# Reshaping a nanobody's interface with FabG

The target is bacterial 3-oxoacyl-[acyl-carrier-protein] reductase FabG: MTTANKTALVTGASRGIGRAIAERLARDGFTVVVNYAGNKASADETVLAIKNNGGNAVAIQADVSSESDVTRLFAEAKAIHNQLDVVVHSAGIMPMVKITPAGLAEFDKIISTNLRGAFMVLANAAESLQEGGRIIALSTSVIAKSFPAYGPYIASKAGVEGLVHVLANELRGRNITVNAVAPGPTGTDLFPER

The starting nanobody, numbered sequentially along its chain, is: QVQLVESGGGLVQAGGSLRLSCAASGFTVRNYYMAWYRQAPGKEREWVAAIENNKGTTKYADSVKGRFTISRDNAKNTVYLQMNSLKPEDTAVYYCYVLSLEQYWGQGTQVTVSA

Predicted starting complex, target first:
Amino acid sequence: MTTANKTALVTGASRGIGRAIAERLARDGFTVVVNYAGNKASADETVLAIKNNGGNAVAIQADVSSESDVTRLFAEAKAIHNQLDVVVHSAGIMPMVKITPAGLAEFDKIISTNLRGAFMVLANAAESLQEGGRIIALSTSVIAKSFPAYGPYIASKAGVEGLVHVLANELRGRNITVNAVAPGPTGTDLFPER
Amino acid sequence: QVQLVESGGGLVQAGGSLRLSCAASGFTVRNYYMAWYRQAPGKEREWVAAIENNKGTTKYADSVKGRFTISRDNAKNTVYLQMNSLKPEDTAVYYCYVLSLEQYWGQGTQVTVSA
């Protein structure tokens, strides 16, 4: 399979695991859309790192909790090569919130970004991807741990896994795969050695 | 050399209309995603409307949907923003934008909507 003129979108790609995924996809020959919400300088660093290694990337600002931002993000990502081949949903937040009445505002923020945002990204990906495309949503191994103050985060990621499983079935027959992946400490288990 | 030159801004009363133009050179507008953004004083630049490459599908921010129309004239290599039912909240510098592997911006045109 050739990756020439193929496009990958990585949400939340300015740093951390999202940046590592973006850099790996660029090494594999994809033109990478580096999505970021608020930190343009970090996103520009990711793009520069990719270009310095001979890859292609562009940074596109979008807040995944915003429906209009997500619509624009996918339109722009697809416009790069008139196709979109891979979507990796890495954007998310993890503020520590205990389950008390006082935590409701932070709960709403986590759900809006992590779960509603994932729904919007997954839905747009399903509509936008080429046959043979791949959708990967980052989950967490913390779901099984029940750590204090992780309640809203765990709930959001369990919800994402539910959405992924359903979407995989809805796309059956379109040759598009949908997976939820809990990355290891290094993130290398998302992209096998070549 | 990519250039984008906006024009058509000005002062208009609330409820009025303006048509912005973005004359492009160095590329063919039909082949690229083109958009309008705006920036009010002290605020971040915000996306307003876009026209997609080739088929020309249009998309709009919720704040302008139903009032603004983006279009293009491929013969003149120009993109337009028709702005109707203008509100004071629409006061901003309006920027033309083209996306390729690079992002290009025009210098902007001022739109001021008086109450």
């Amino acid at each position: 399979m050739t990756t020439a003129n193929k496009t990958a979108l990585v949400t939340g790609a300015s740093r951390g695991i999202g940046r590592a995924i973006a850099e790996r996809l660029a090494r594999d020959g994809f033109t990478v859309v580096v999505n970021y919400a608020g930190n343009k300088a970090s996103a520009d660093e990711t793009v520069l790192a990719i270009k310095n290694n001979g890859g292609n990337a562009v940074a596109i600002q979008a807040d995944v909790s915003s429906e209009s931002d997500v619509t624009r993000l996918f339109a722009e990502a697809k416009a790069i090569h008139n196709q979109l081949d891979v979507v990796v949903h890495s954007a998310g937040i993890m503020p520590m919130v205990k389950i008390t009445p006082a935590g409701l505002a932070e709960f709403d923020k986590i759900i809006s970004t992590n779960l509603r945002g994932a729904f919007m990204v997954l839905a747009n990906a399903a509509e936008s991807l080429q046959e043979g495309g791949r959708i990967i949503a980052l989950s967490t191994s913390v779901i099984a741990k029940s750590f204090p103050a992780y309640g809203p985060y765990i709930a959001s990621k369990a919800g994402v896994e539910g959405l992924v499983h359903v979407l995989a079935n809805e796309l059956r027959g379109r040759n598009i795969t949908v997976n939820a992946v809990a990355p290891g400490p290094t993130g290398t288990d998302l992209f096998p050695e070549r | 050399q990519v250039q984008l030159v906006e024009s058509g801004g000005g002062l208009v009363q609330a409820g009025g209309s303006l048509r912005l133009s973005c004359a492009a050179s160095g590329f063919t507008v039909r082949n690229y995603y083109m958009a309008w953004y705006r920036q009010a004083p002290g605020k971040e630049r915000e996306w307003v409307a876009a026209i997609e490459n080739n088929k020309g599908t249009t998309k709009y921010a919720d704040s302008v949907k139903g009032r603004f129309t983006i279009s293009r004239d491929n013969a003149k290599n120009t993109v337009y923003l028709q702005m109707n039912s203008l509100k004071p909240e629409d006061t901003a510098v309006y920027y033309c934008y083209v996306l390729s592997l690079e992002q290009y911006w025009g210098q902007g045109t001022q739109v001021t909507v008086s109450a």

All structures and effects on binding described here are computed predictions, not measurements.

## The helix around Glu76 and the neighbouring strands

Trial 1. The nanobody's Lys59, in CDR2, rests against target Ala75, while Ser100, in CDR3, grazes target Ile80. What does K59T/S100F do?

Prediction: The modelled interface deteriorates sharply, and no reliable pose emerges. Either the shorter threonine or the bulky phenylalanine could be responsible. The starting design remains the template, the best design so far, on which each change is made.

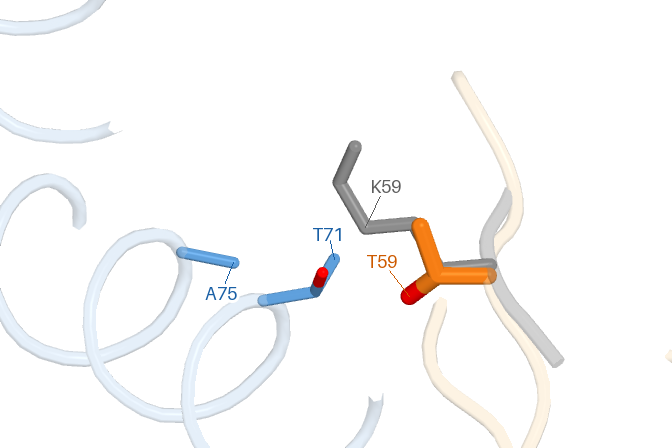
K59T near target Thr71 and Ala75, with the old side chain gray, the new one orange and target residues blue. These views use one predicted model apiece and draw its polar contacts as dashes; the text counts only contacts that most of the models share.

Trial 2. Leu101 in CDR3 lightly touches target Thr31, Asn56, Ala57, Val58 and Ile80. How does L101A fare?

Prediction: The variant is a poorer predicted binder and is dropped. Ala101 keeps only faint contact with target Ala57 and Val58, suggesting that leucine's light contacts add up to something useful.

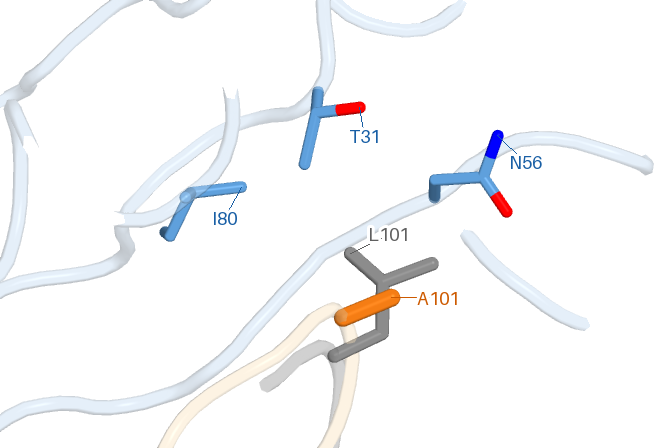
L101A beside target Thr31, Asn56 and Ile80.

Trial 3. Tyr33 in CDR1 lies against Ala75, Glu76 and Ala79 of a target helix and hydrogen-bonds to Glu76. What follows from Y33D?

Prediction: This change is predicted to be strongly deleterious and is not kept. The nanobody has no dependable placement, plausibly because aspartate removes the ring and brings a negative charge near target Glu76.

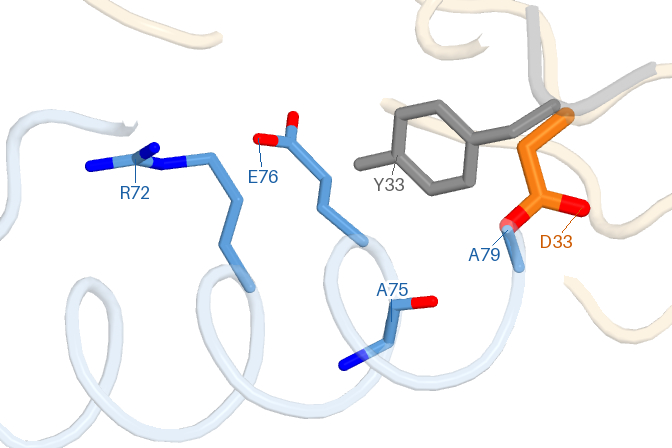
Y33D laid onto the template's pose, with target Arg72, Ala75, Glu76 and Ala79.

Trial 4. In CDR3, Tyr97 just reaches target Glu76, and Leu101 skims the target's strands and Ile80. What is the effect of Y97L/L101V?

Prediction: The result is a much poorer predicted binder without a credible pose, so the template stands. Losing tyrosine's ring and hydroxyl may matter, as may valine's shorter reach, but the two cannot be separated.

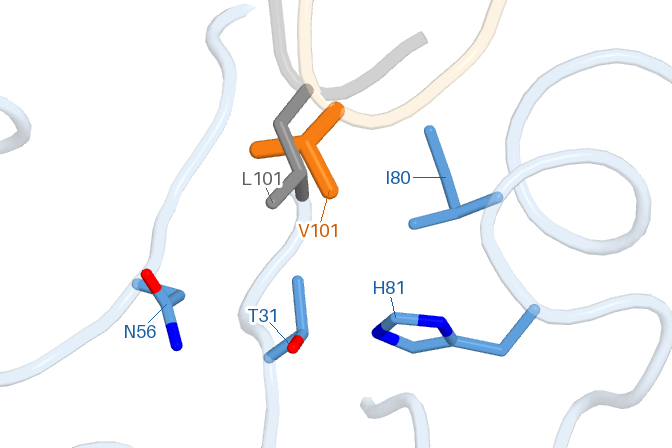
L101V among target Thr31, Asn56, Ile80 and His81.

Trial 5. The nanobody's Tyr33 sits on the target helix, and its Leu101 brushes the strands alongside. How does the interface respond to Y33H/L101N?

Prediction: The modelled interface deteriorates greatly, and the pair is discarded. With the pose uncertain, one can only infer that a smaller ring and a polar amide offer too little nonpolar surface at one or both sites.

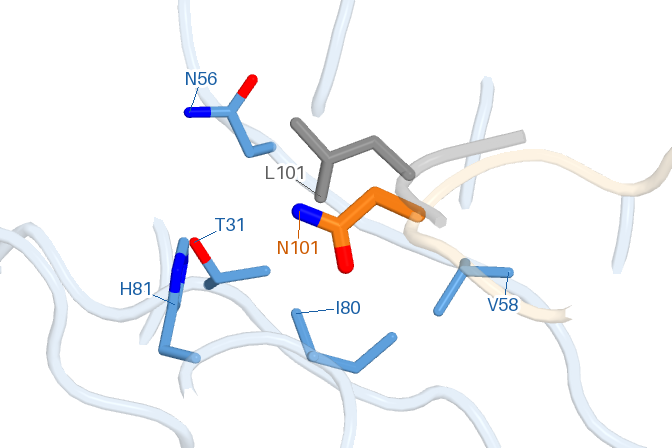
L101N laid onto the template's pose, with target Thr31, Asn56, Val58, Ile80 and His81.

Trial 6. Tyr33 of the nanobody provides both packing and a hydrogen bond at target Glu76. What happens with Y33P?

Prediction: Proline is predicted to be highly deleterious, leaving no trustworthy pose, and tyrosine stays. Proline lacks the aromatic surface and restricts the backbone, either of which could explain the result.

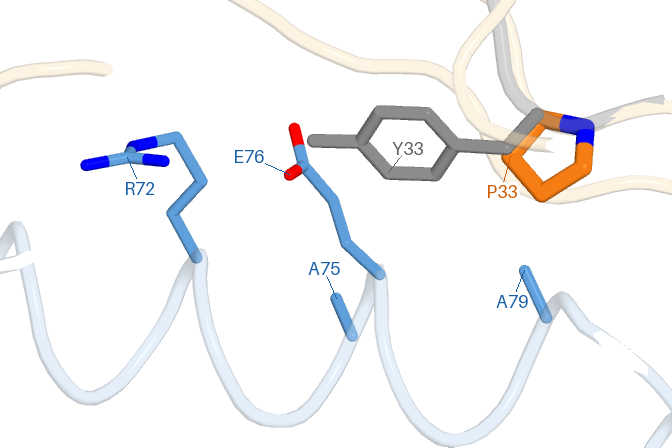
Y33P laid onto the template's pose, with target Arg72, Ala75, Glu76 and Ala79.

## Polar contacts and the surface around Ile80

Trial 7. Asn53 in CDR2 hydrogen-bonds to Asn82 in a target loop, and Glu102 in CDR3 forms a salt bridge with target Lys51. What does N53Y/E102D bring?

Prediction: This is a far poorer predicted binder, which cannot be placed with confidence and is set aside. Tyrosine may not fit where the amide did, or aspartate may hold its charge too far from the lysine.

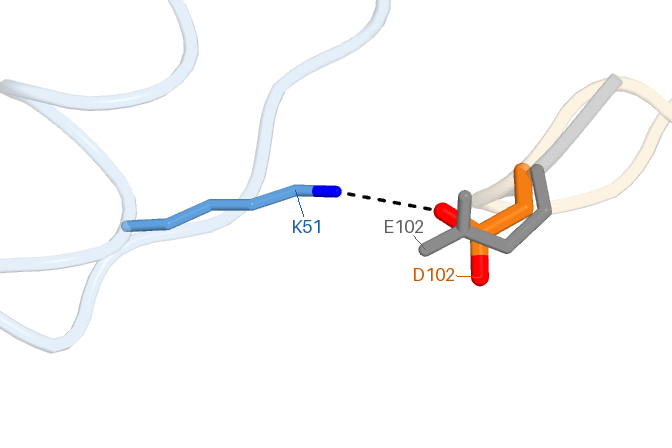
E102D with target Lys51.

Trial 8. The nanobody's Tyr33 covers target Ala75, Glu76 and Ala79, while Leu101 meets the strands loosely. Where does Y33R/L101I lead?

Prediction: The modelled interface deteriorates severely, with no settled pose, and the template is unchanged. Arginine could in principle pair with target Glu76, but it may be a poor substitute for a ring. Isoleucine's different branching could also contribute.

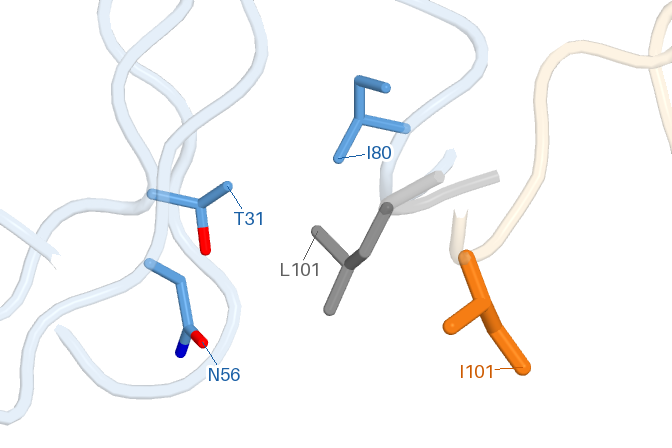
L101I laid onto the template's pose, with target Thr31, Asn56 and Ile80.

Trial 9. Arg30 in CDR1 has no consistent target contact, whereas Leu99 in CDR3 presses against target Glu76 and Ile80. How does R30S/L99G compare with the template?

Prediction: The pair is predicted to be deleterious and is not retained. Gly99 only grazes target Ala79, although the nanobody's Leu101 now settles against target Ile80. The missing side chain at 99 is the likelier cause, since Ser30 also lacks a steady contact.

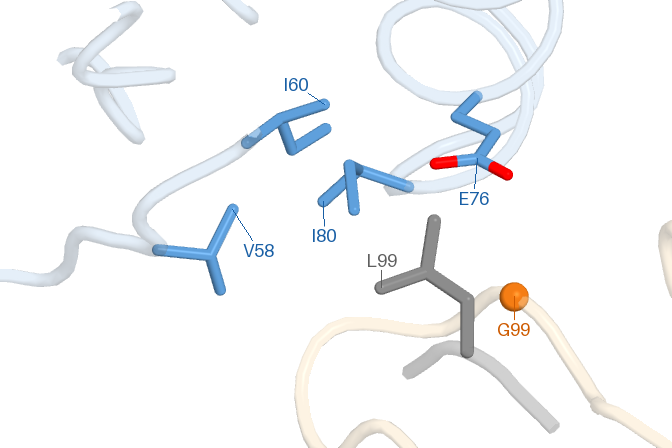
L99G near target Val58, Ile60, Glu76 and Ile80.

Trial 10. The nanobody's Lys59 leans on target Ala75, and its Leu99 on target Glu76 and Ile80. What comes of K59N/L99I?

Prediction: The modelled interface improves, and this variant becomes the template. Asn59 has no regular partner, but Ile99 keeps leucine's contacts and adds target Ile60. The nanobody's Tyr97 now also packs against target Glu76 and hydrogen-bonds to it. A closer fit of CDR3 may explain the gain, though neither change is tested alone.

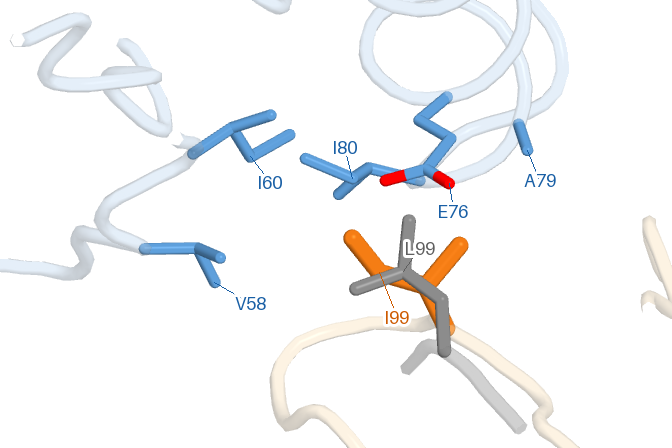
L99I near target Val58, Ile60, Glu76, Ala79 and Ile80.

Trial 11. In this template, Ser100 lightly touches target Val58 and Ile80, and Leu101 rests on target His81. What does S100W/L101W do?

Prediction: The variant is a poorer predicted binder and is left behind. Trp100 merely brushes target Ile80, Trp101 stays on His81, and the nanobody's Ile99 loses its packing with target Ile60. The large rings seem to disturb the loop's fit without adding useful contact.

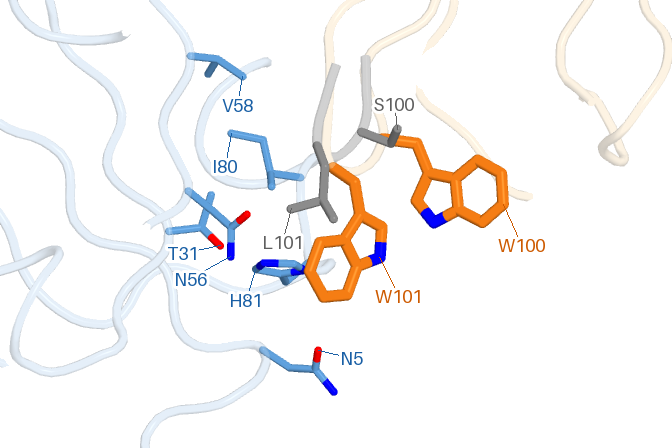
S100W/L101W with target Asn5, Thr31, Asn56, Val58, Ile80 and His81.

## The helix face from Ser68 to Ile80

Trial 12. The nanobody's Arg30 still has no stable target contact. Its Tyr33 lies on target Ala75, Glu76 and Ala79, in this template without the hydrogen bond. What is expected of R30S/Y33F?

Prediction: The pair is predicted to be beneficial, and both changes enter the template. Ser30 makes no steady contact, while Phe33 covers target Arg72, Ala75 and Glu76. Framework Trp47 gains packing with target Ser68, as does CDR2's Glu52 with target Ala75, and Asn59 hydrogen-bonds to the Ser68 backbone. Ile99 loses its packing with target Ile60, and Glu102 its salt bridge to target Lys51. Keeping the ring without its hydroxyl may seat the nanobody better along the helix, but a contribution from R30S cannot be excluded.

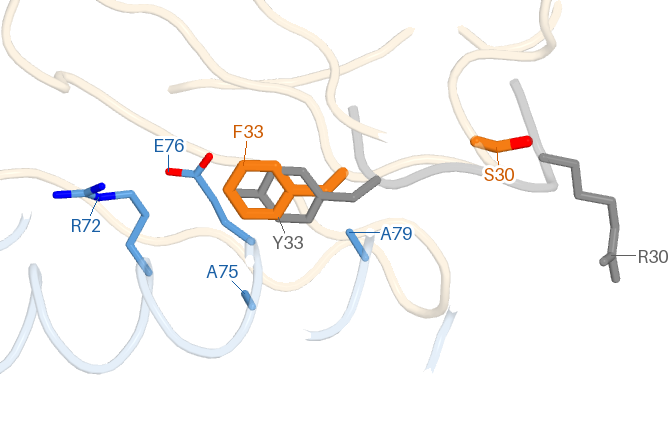
R30S/Y33F with target Arg72, Ala75, Glu76 and Ala79.

Trial 13. The nanobody's Tyr97 lies against target Glu76 and hydrogen-bonds to it. How does Y97K turn out?

Prediction: Lysine gives a much poorer predicted binder with no reliable pose, so Tyr97 stays. An opposite charge is apparently not enough here. Tyrosine's rigid ring probably supplies packing while holding its hydroxyl toward the carboxylate.

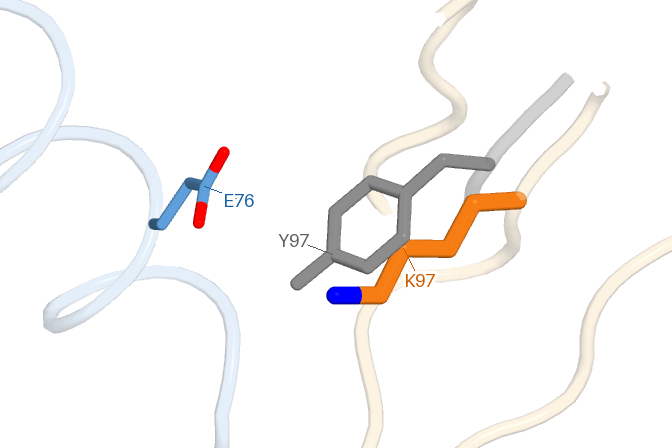
Y97K beside target Glu76.

Trial 14. The nanobody's Ile99 now has target Ile80 as its packing partner. What results from I99V?

Prediction: The modelled interface deteriorates, and the template holds. Val99 only skims target Glu76, Ala79 and Ile80. Being one carbon smaller, it seems to give up packing and offer nothing in return.

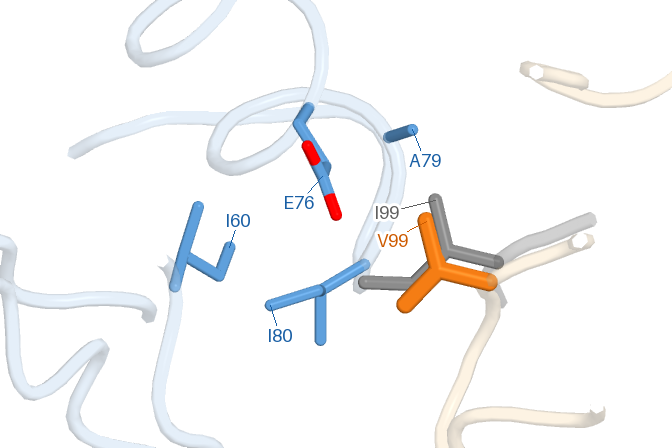
I99V near target Ile60, Glu76, Ala79 and Ile80.

Trial 15. Ser100 in CDR3 makes glancing contact with target Ala79 and Ile80. What is the effect of S100G?

Prediction: The change is predicted to be strongly deleterious, yields no convincing pose and is rejected. Serine's faint contacts do not explain so large an effect. Glycine may make the loop too flexible.

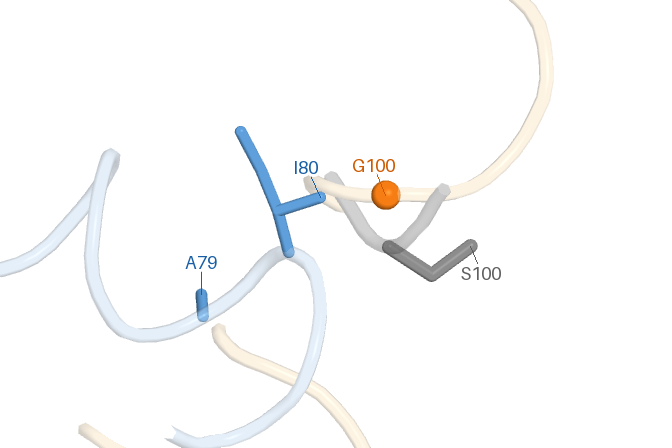
S100G beside target Ala79 and Ile80.

Trial 16. Ile99 in CDR3 still rests against target Ile80. How does I99S fare?

Prediction: The variant is a better predicted binder and becomes the template. Ser99 sits against target Glu76 and hydrogen-bonds to it, while framework Tyr37 loses its own bond to that glutamate. The nanobody's Leu101 gains packing with target Asn56. Unlike valine or glycine, serine has a hydroxyl, which probably more than repays the lost nonpolar contact.

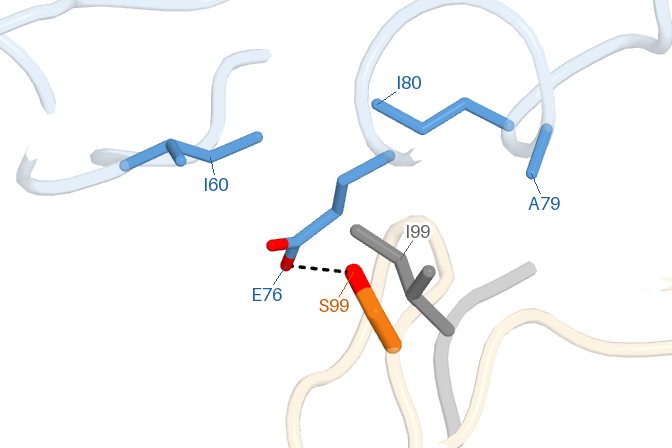
I99S near target Ile60, Glu76, Ala79 and Ile80.

## The whole interface

The best design overall comes from trial 16 and carries R30S/Y33F/K59N/L99S. It is a far better predicted binder than the start, with a confidently modelled interface.

Its sequence is: QVQLVESGGGLVQAGGSLRLSCAASGFTVSNYFMAWYRQAPGKEREWVAAIENNKGTTNYADSVKGRFTISRDNAKNTVYLQMNSLKPEDTAVYYCYVSSLEQYWGQGTQVTVSA

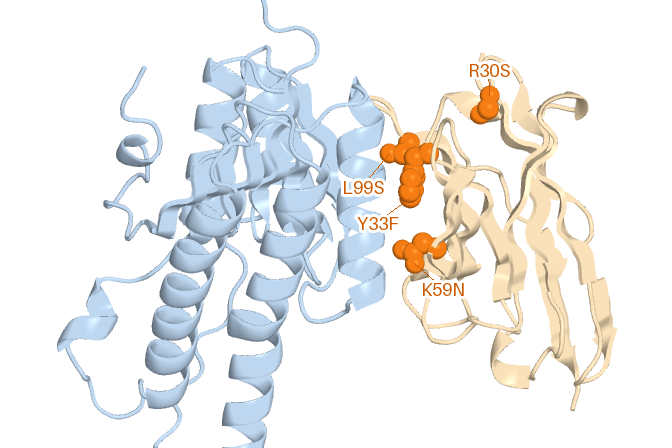
The final complex, with the target pale blue, the nanobody pale orange and side chains that differ from the start as orange spheres.

The predictions favor a binder that covers the FabG helix from Ser68 to Ile80 with aromatic side chains and offers uncharged hydrogen-bond donors to Glu76. The nanobody's Phe33 and Trp47 supply rings around target Arg72, Glu52 rests on target Ala75, and Tyr97 and Ser99 present hydroxyls to Glu76. Around this core, the nanobody's Asn53 hydrogen-bonds to target Asn82, while Asn59 and Gln103 bond to the target backbone at Ser68 and Ala59, respectively.

In CDR3, the predictions favor serine over isoleucine, and isoleucine over valine, at position 99, along with keeping Ser100 and Leu101. They argue against aspartate or proline at 33, lysine at 97, glycine at 100 and alanine at 101. Histidine or arginine at 33, glycine at 99 and tryptophans at 100 and 101 also look unfavorable, though that evidence comes only from paired changes.